Biochemist: The target is a YceI family protein from Sphingobacteriaceae, and the binder is a 64-residue minibinder.

Target: MKKIILTIGVCSVLILNSCKRDAIITEPKGVAYVLDEKSKLKWKGKAADGNANEGFINIVGKADNDFDFELFNGEIRNGGFTIPISSIDVTNLPLIQKQILEGHLKTADFFYMAIHPTVKFNLFSGKPMASNAKGENYMILGEMILLGNRHPLEFPAKVLITESKLQITAAFTFDRSKWGMNYHLDNSYPDKDRILPGIEVSFDLTSKVK

Starting binder: MEDKLEELAEFLLGVFAVTEFYDKNYDNLTPEEKEEYIKMQKGQAKMFREFFEFARKNGISFQF

Where do they meet?

Structural biologist: Mainly along a target helix bearing Q99, I100, G103 and H104, and the following loop, from T107 to I115. Two binder helices cover this surface, while the binder's tail reaches target N53 and D193. All structures and binding outcomes here are computed, with no measurement to confirm them.

Biochemist: We compare each mutant with the parent sequence, meaning the best design so far. What does R56I+F62L do?

Structural biologist: Predicted affinity is about unchanged. Binder position 56 only grazes target K192 and D193 with either side chain. In the tail, F62 rests against target Q97 and I100, whereas the smaller leucine finds no lasting partner, so those contacts seem dispensable.

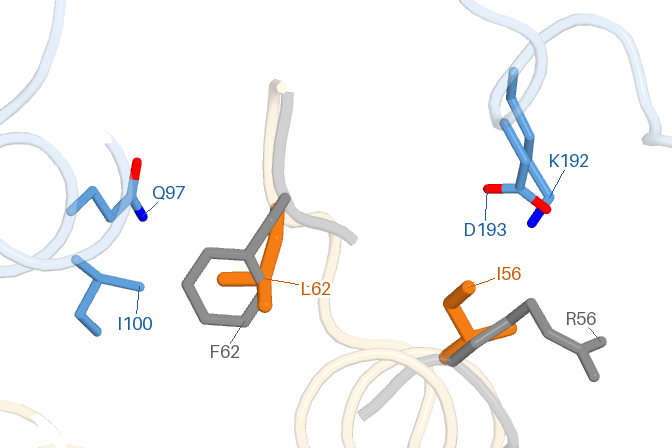
R56I+F62L near target Q97, I100, K192 and D193, with old side chains gray, new ones orange and target residues blue. The close-ups each come from a single predicted structure, whose polar contacts are dashed; only those that persist from model to model count as bonds in the text.

Biochemist: And I38Y, in the second helix?

Structural biologist: It is predicted to be tolerated. Tyrosine keeps the backbone hydrogen bond to target Y112 and still touches A114 and I115. Binder K42 takes over the packing against Y112, while binder Y26 loses its hydrogen bond to target A114.

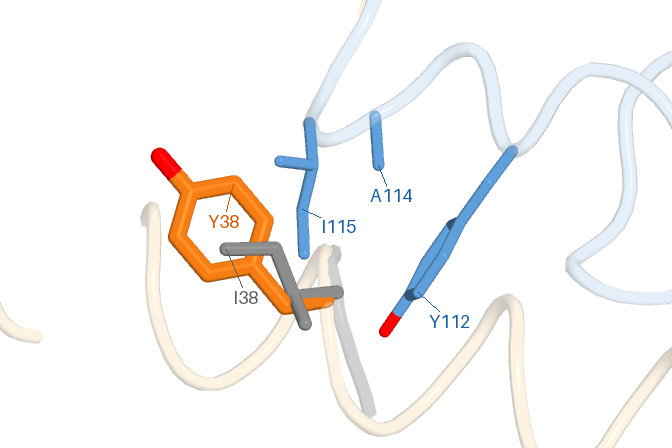
I38Y beside target Y112, A114 and I115.

Biochemist: What about L13W, in the first helix?

Structural biologist: It ranks about level with the parent sequence. Leucine lies against target Q99, but tryptophan makes no consistent contact, so its extra surface apparently goes unused. Binder Q63 gains a hydrogen bond to target N53.

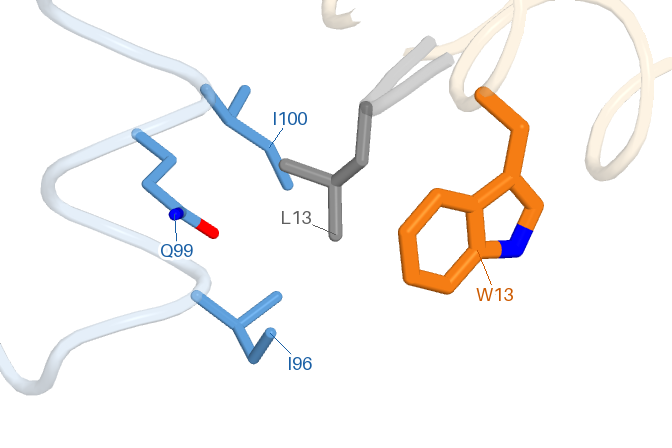
L13W near target I96, Q99 and I100.

Biochemist: How does F16W fare?

Structural biologist: There is no clear predicted gain or loss. This first-helix phenylalanine covers target Q99, I100 and G103; the larger ring meets G103, K106 and T107. Binder Y26 and Q41 each lose a hydrogen bond to the target backbone, perhaps offsetting the new packing.

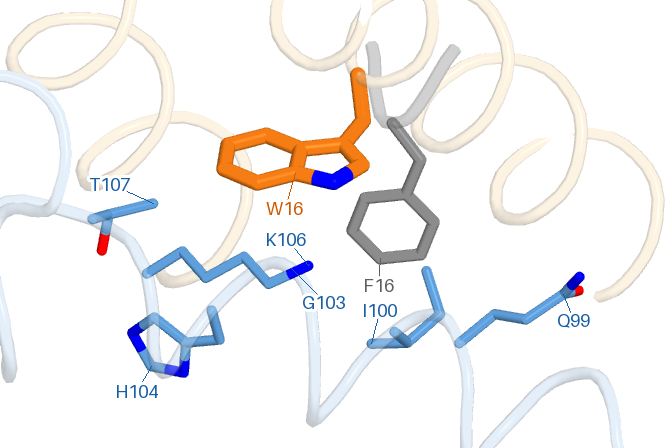
F16W with target Q99, I100, G103, K106 and T107.

Biochemist: What happens with D23N+R56P?

Structural biologist: Predicted affinity decreases. In the parent sequence, D23 touches target M113 and R56 skims K192 and D193. The mutant cannot be placed reliably, so its contacts are unknown. Proline lacks a backbone amide hydrogen and may disturb the second helix, but neither change is isolated.

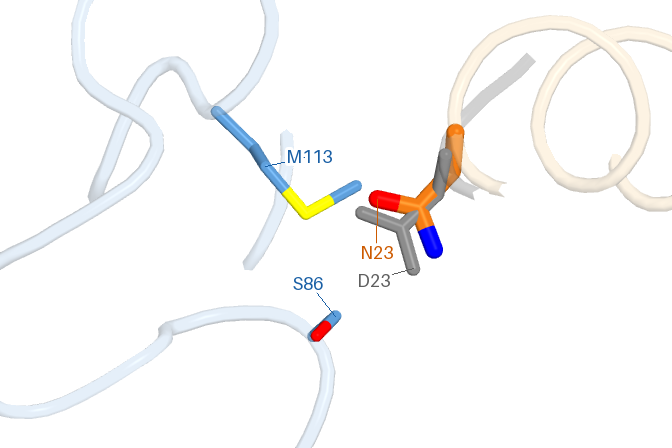
D23N near target S86 and M113.

Biochemist: And D23M+F64N?

Structural biologist: The pair is predicted to be tolerated. Methionine preserves the contact with target M113, suggesting that no charge is required there. At the binder's end, asparagine gives up phenylalanine's backbone hydrogen bond to target N53 and its packing against D193 and I195, leaving only glancing contacts.

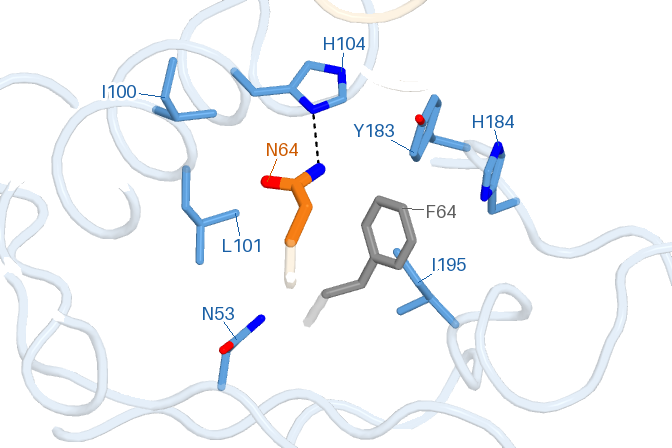
F64N near target N53, L101, H104 and I195.

Biochemist: What comes of A9N+Q41E?

Structural biologist: Predicted affinity stays much the same. Binder position 9 loses only a faint touch on target I100. Q41, in the second helix, hydrogen-bonds to the target backbone at K106, M113 and A114. The similarly shaped glutamate keeps the latter two bonds and the surrounding packing.

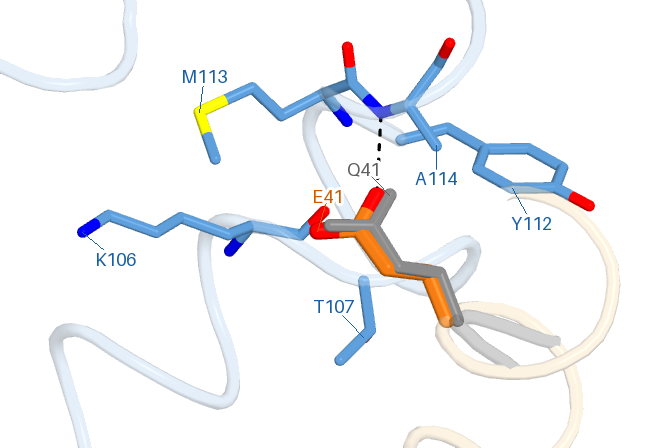
Q41E among target K106, Y112, M113 and A114.

Biochemist: How about A45K+F51W?

Structural biologist: That gives a large predicted loss. Binder A45 sits against target D109, and F51 against I100; the mutant has no trustworthy modelled arrangement. Lysine could in principle pair with aspartate, but both replacements add bulk, and either might crowd the interface.

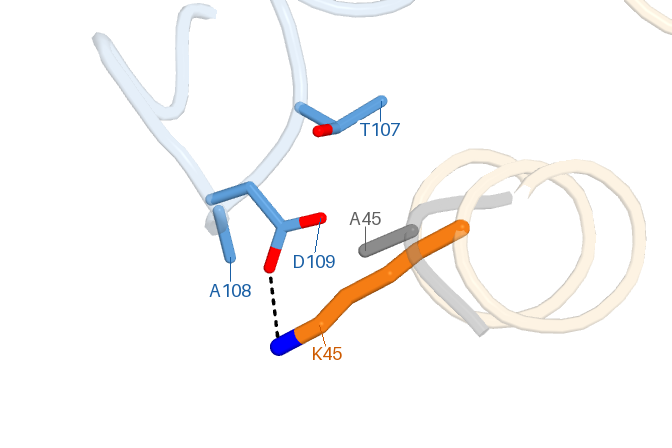
A45K beside target T107, A108 and D109.

Biochemist: And Y37F+A45E?

Structural biologist: It is predicted to bind worse. Binder Y37 originally touches target A114, and A45 touches D109, but the new contacts are uncertain. Glutamate would bring bulk and negative charge beside that aspartate, a plausible cause that this pair alone cannot establish.

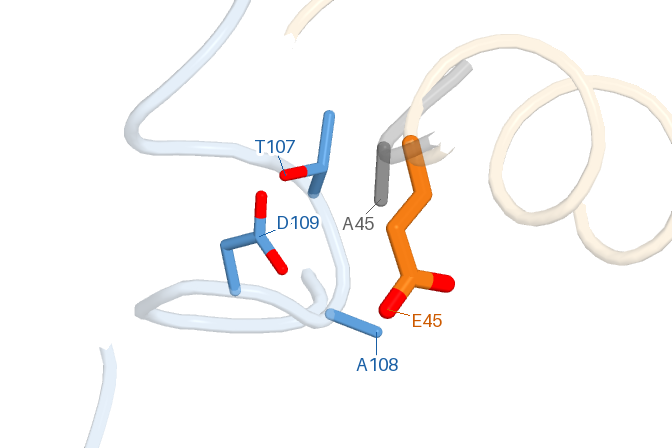
A45E beside target T107, A108 and D109.

Biochemist: What does F16W+F48M give?

Structural biologist: It ranks about the same. F48, in the second helix, contacts target I100, G103, H104 and T107; methionine retains I100 and H104. Binder W16 touches target G103 and hydrogen-bonds to the backbone of Q99, while binder F51 and F52 lose contact with I100.

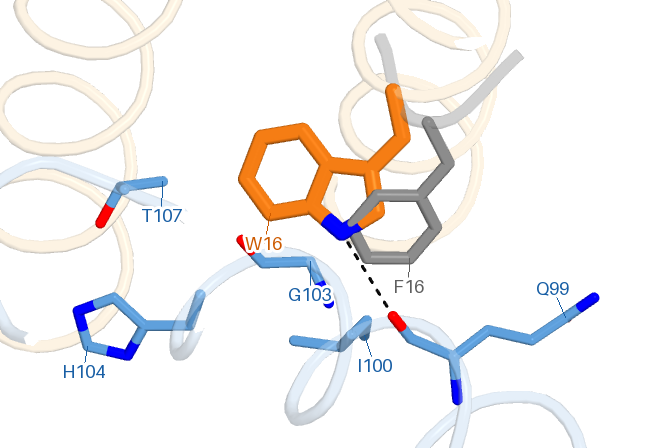
F16W with target Q99, I100, G103 and H104.

Biochemist: What about L13I+A45G?

Structural biologist: It is predicted to be damaging. Isoleucine extends leucine's contact with target Q99 to I96 and I100, but glycine only brushes T107 and D109, and binder Y26 and F51 lose contacts too. Glycine removes alanine's methyl group and tends to destabilize helices, which may explain the loss, though isoleucine could contribute.

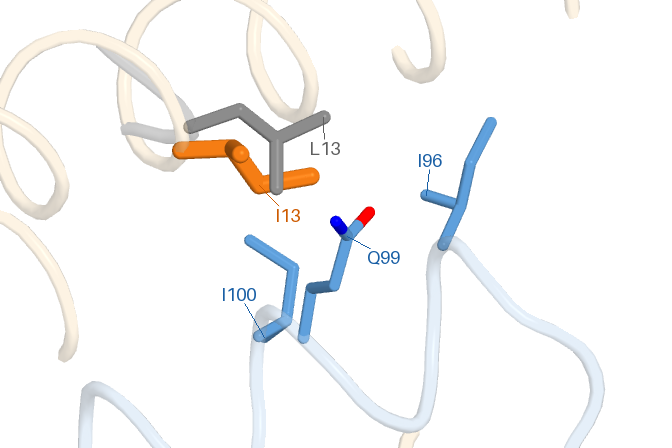
L13I near target I96, Q99 and I100.

Biochemist: And L13M?

Structural biologist: Predicted affinity hardly moves. Methionine drops leucine's contact with target Q99 and settles on no replacement. As with tryptophan, this suggests the contact contributes little.

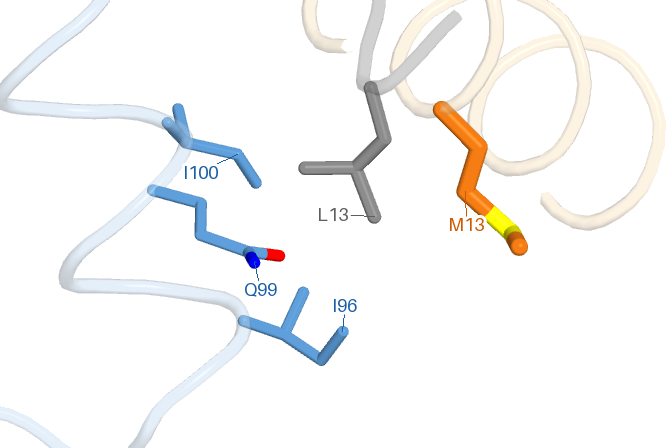
L13M near target I96, Q99 and I100.

Biochemist: How does F16Q+F64I compare?

Structural biologist: It is predicted to bind about as well. Glutamine keeps target G103 but lets go of Q99 and I100. Isoleucine stays against target I195, losing D193 and the backbone hydrogen bond to N53. Neither aromatic ring appears essential.

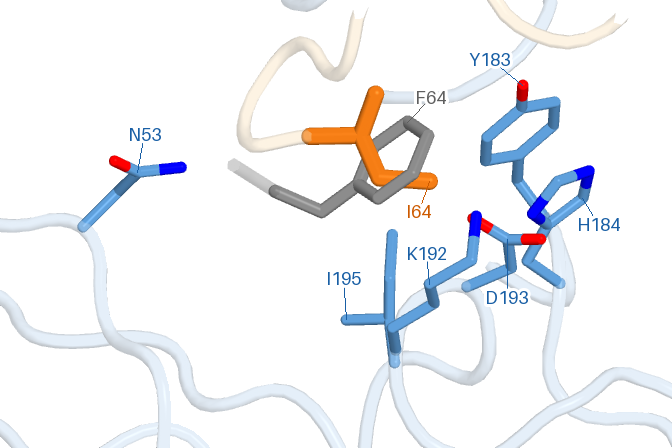
F64I near target N53, D193 and I195.

Biochemist: What happens with L13R+Q41W?

Structural biologist: Predicted affinity decreases sharply. No dependable complex shows what replaces L13's contact with target Q99 or Q41's hydrogen bonds. Tryptophan may be too bulky for glutamine's place against the target loop, although arginine's added charge may also matter.

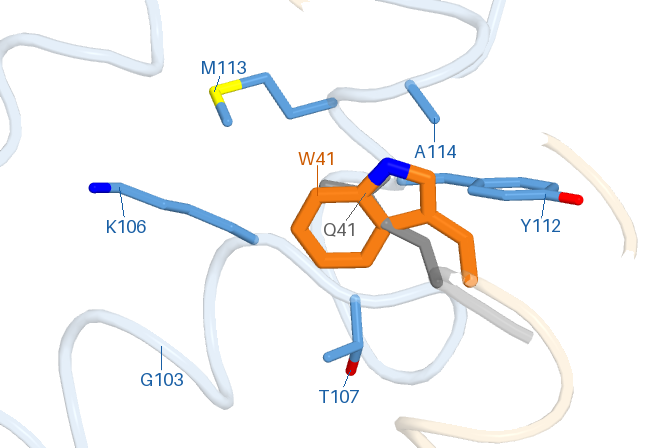
Q41W among target K106, Y112, M113 and A114.

Biochemist: And F48M alone?

Structural biologist: It brings a large predicted gain, and this mutant replaces the starting design as the parent sequence. Where phenylalanine spans target I100, G103, H104 and T107, methionine rests on H104. Binder F16 now reaches H104 too, and F64 meets target L101, while binder F51 and F52 lose contacts. A flexible, nonpolar chain may fit this helix better than a rigid ring, though the contacts alone don't explain the gain. Since F16W+F48M shows no such benefit, tryptophan at position 16 apparently cancels it.

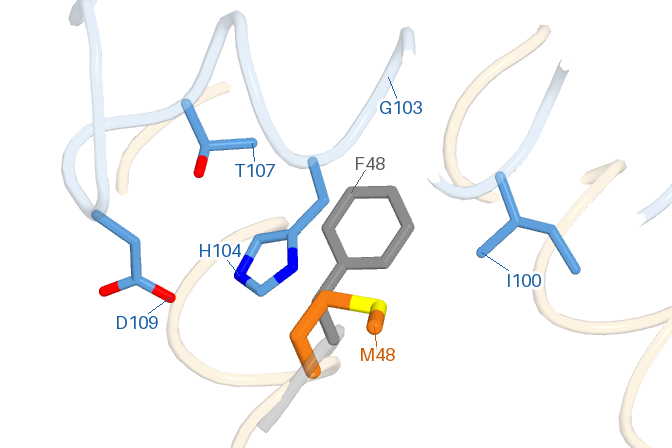
F48M with target I100, G103, H104 and T107.

Biochemist: What does N28S+Y37F do on that background?

Structural biologist: Predicted affinity increases, and both changes are carried forward. Binder position 28 has no persistent target contact either way, and position 37 touches target A114 with or without its hydroxyl. Elsewhere, binder K42 gains contact with target Y112, and Q63 hydrogen-bonds to the backbone of target A52. Binder F16 and Y26 lose target H104 and M113 respectively, and a salt bridge from binder D23 to target K106 disappears. The effect may be indirect, and neither change can take sole credit.

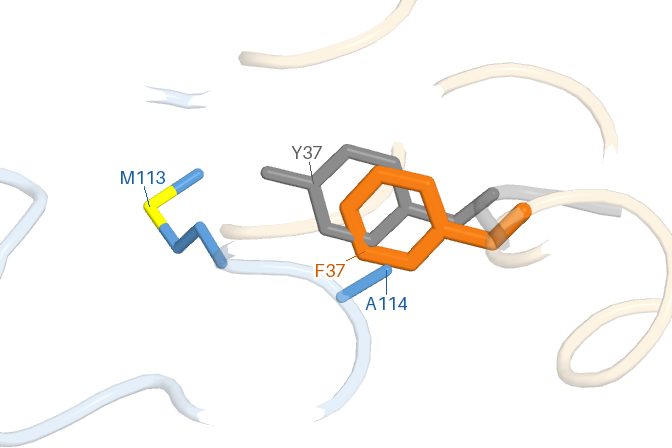
Y37F beside target M113 and A114.

Biochemist: Which design ranks best overall?

Structural biologist: N28S+Y37F+F48M, which is predicted to bind far better than the start.

Its sequence: MEDKLEELAEFLLGVFAVTEFYDKNYDSLTPEEKEEFIKMQKGQAKMMREFFEFARKNGISFQF

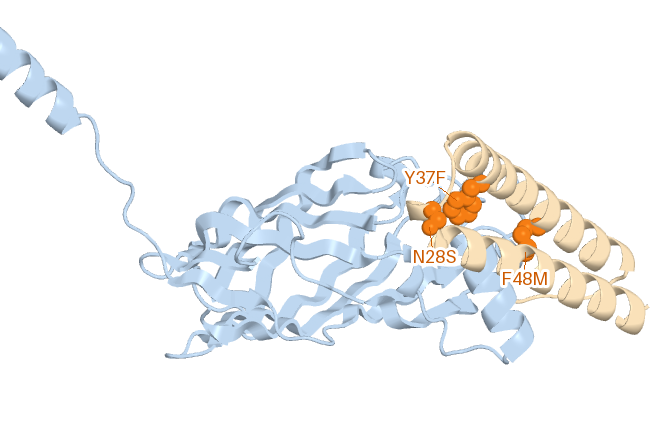
The whole final complex, with the target pale blue, the binder pale orange and the side chains of N28S+Y37F+F48M as orange spheres.

Biochemist: So what does this target want from a binder?

Structural biologist: Against the target helix, the predictions favor nonpolar side chains, above all methionine at binder position 48. It meets target I100 and H104 in the confidently modelled final complex, with phenylalanine retained at position 16.

Along the target loop, they favor hydrophobic F37 and I38 by target A114, a slender hydrogen-bonding residue like Q41 facing the backbone, and alanine at 45 against target D109. The support for F37 comes only together with S28. Binder E20 and R49 form salt bridges to target K106 and D109, though no mutant probes them, and the tail accepts several substitutions.

The predictions argue against pairing W16 with M48. They also suggest avoiding lysine, glutamate or glycine at 45, tryptophan at 41 and proline at 56, although each of these appears only alongside another change.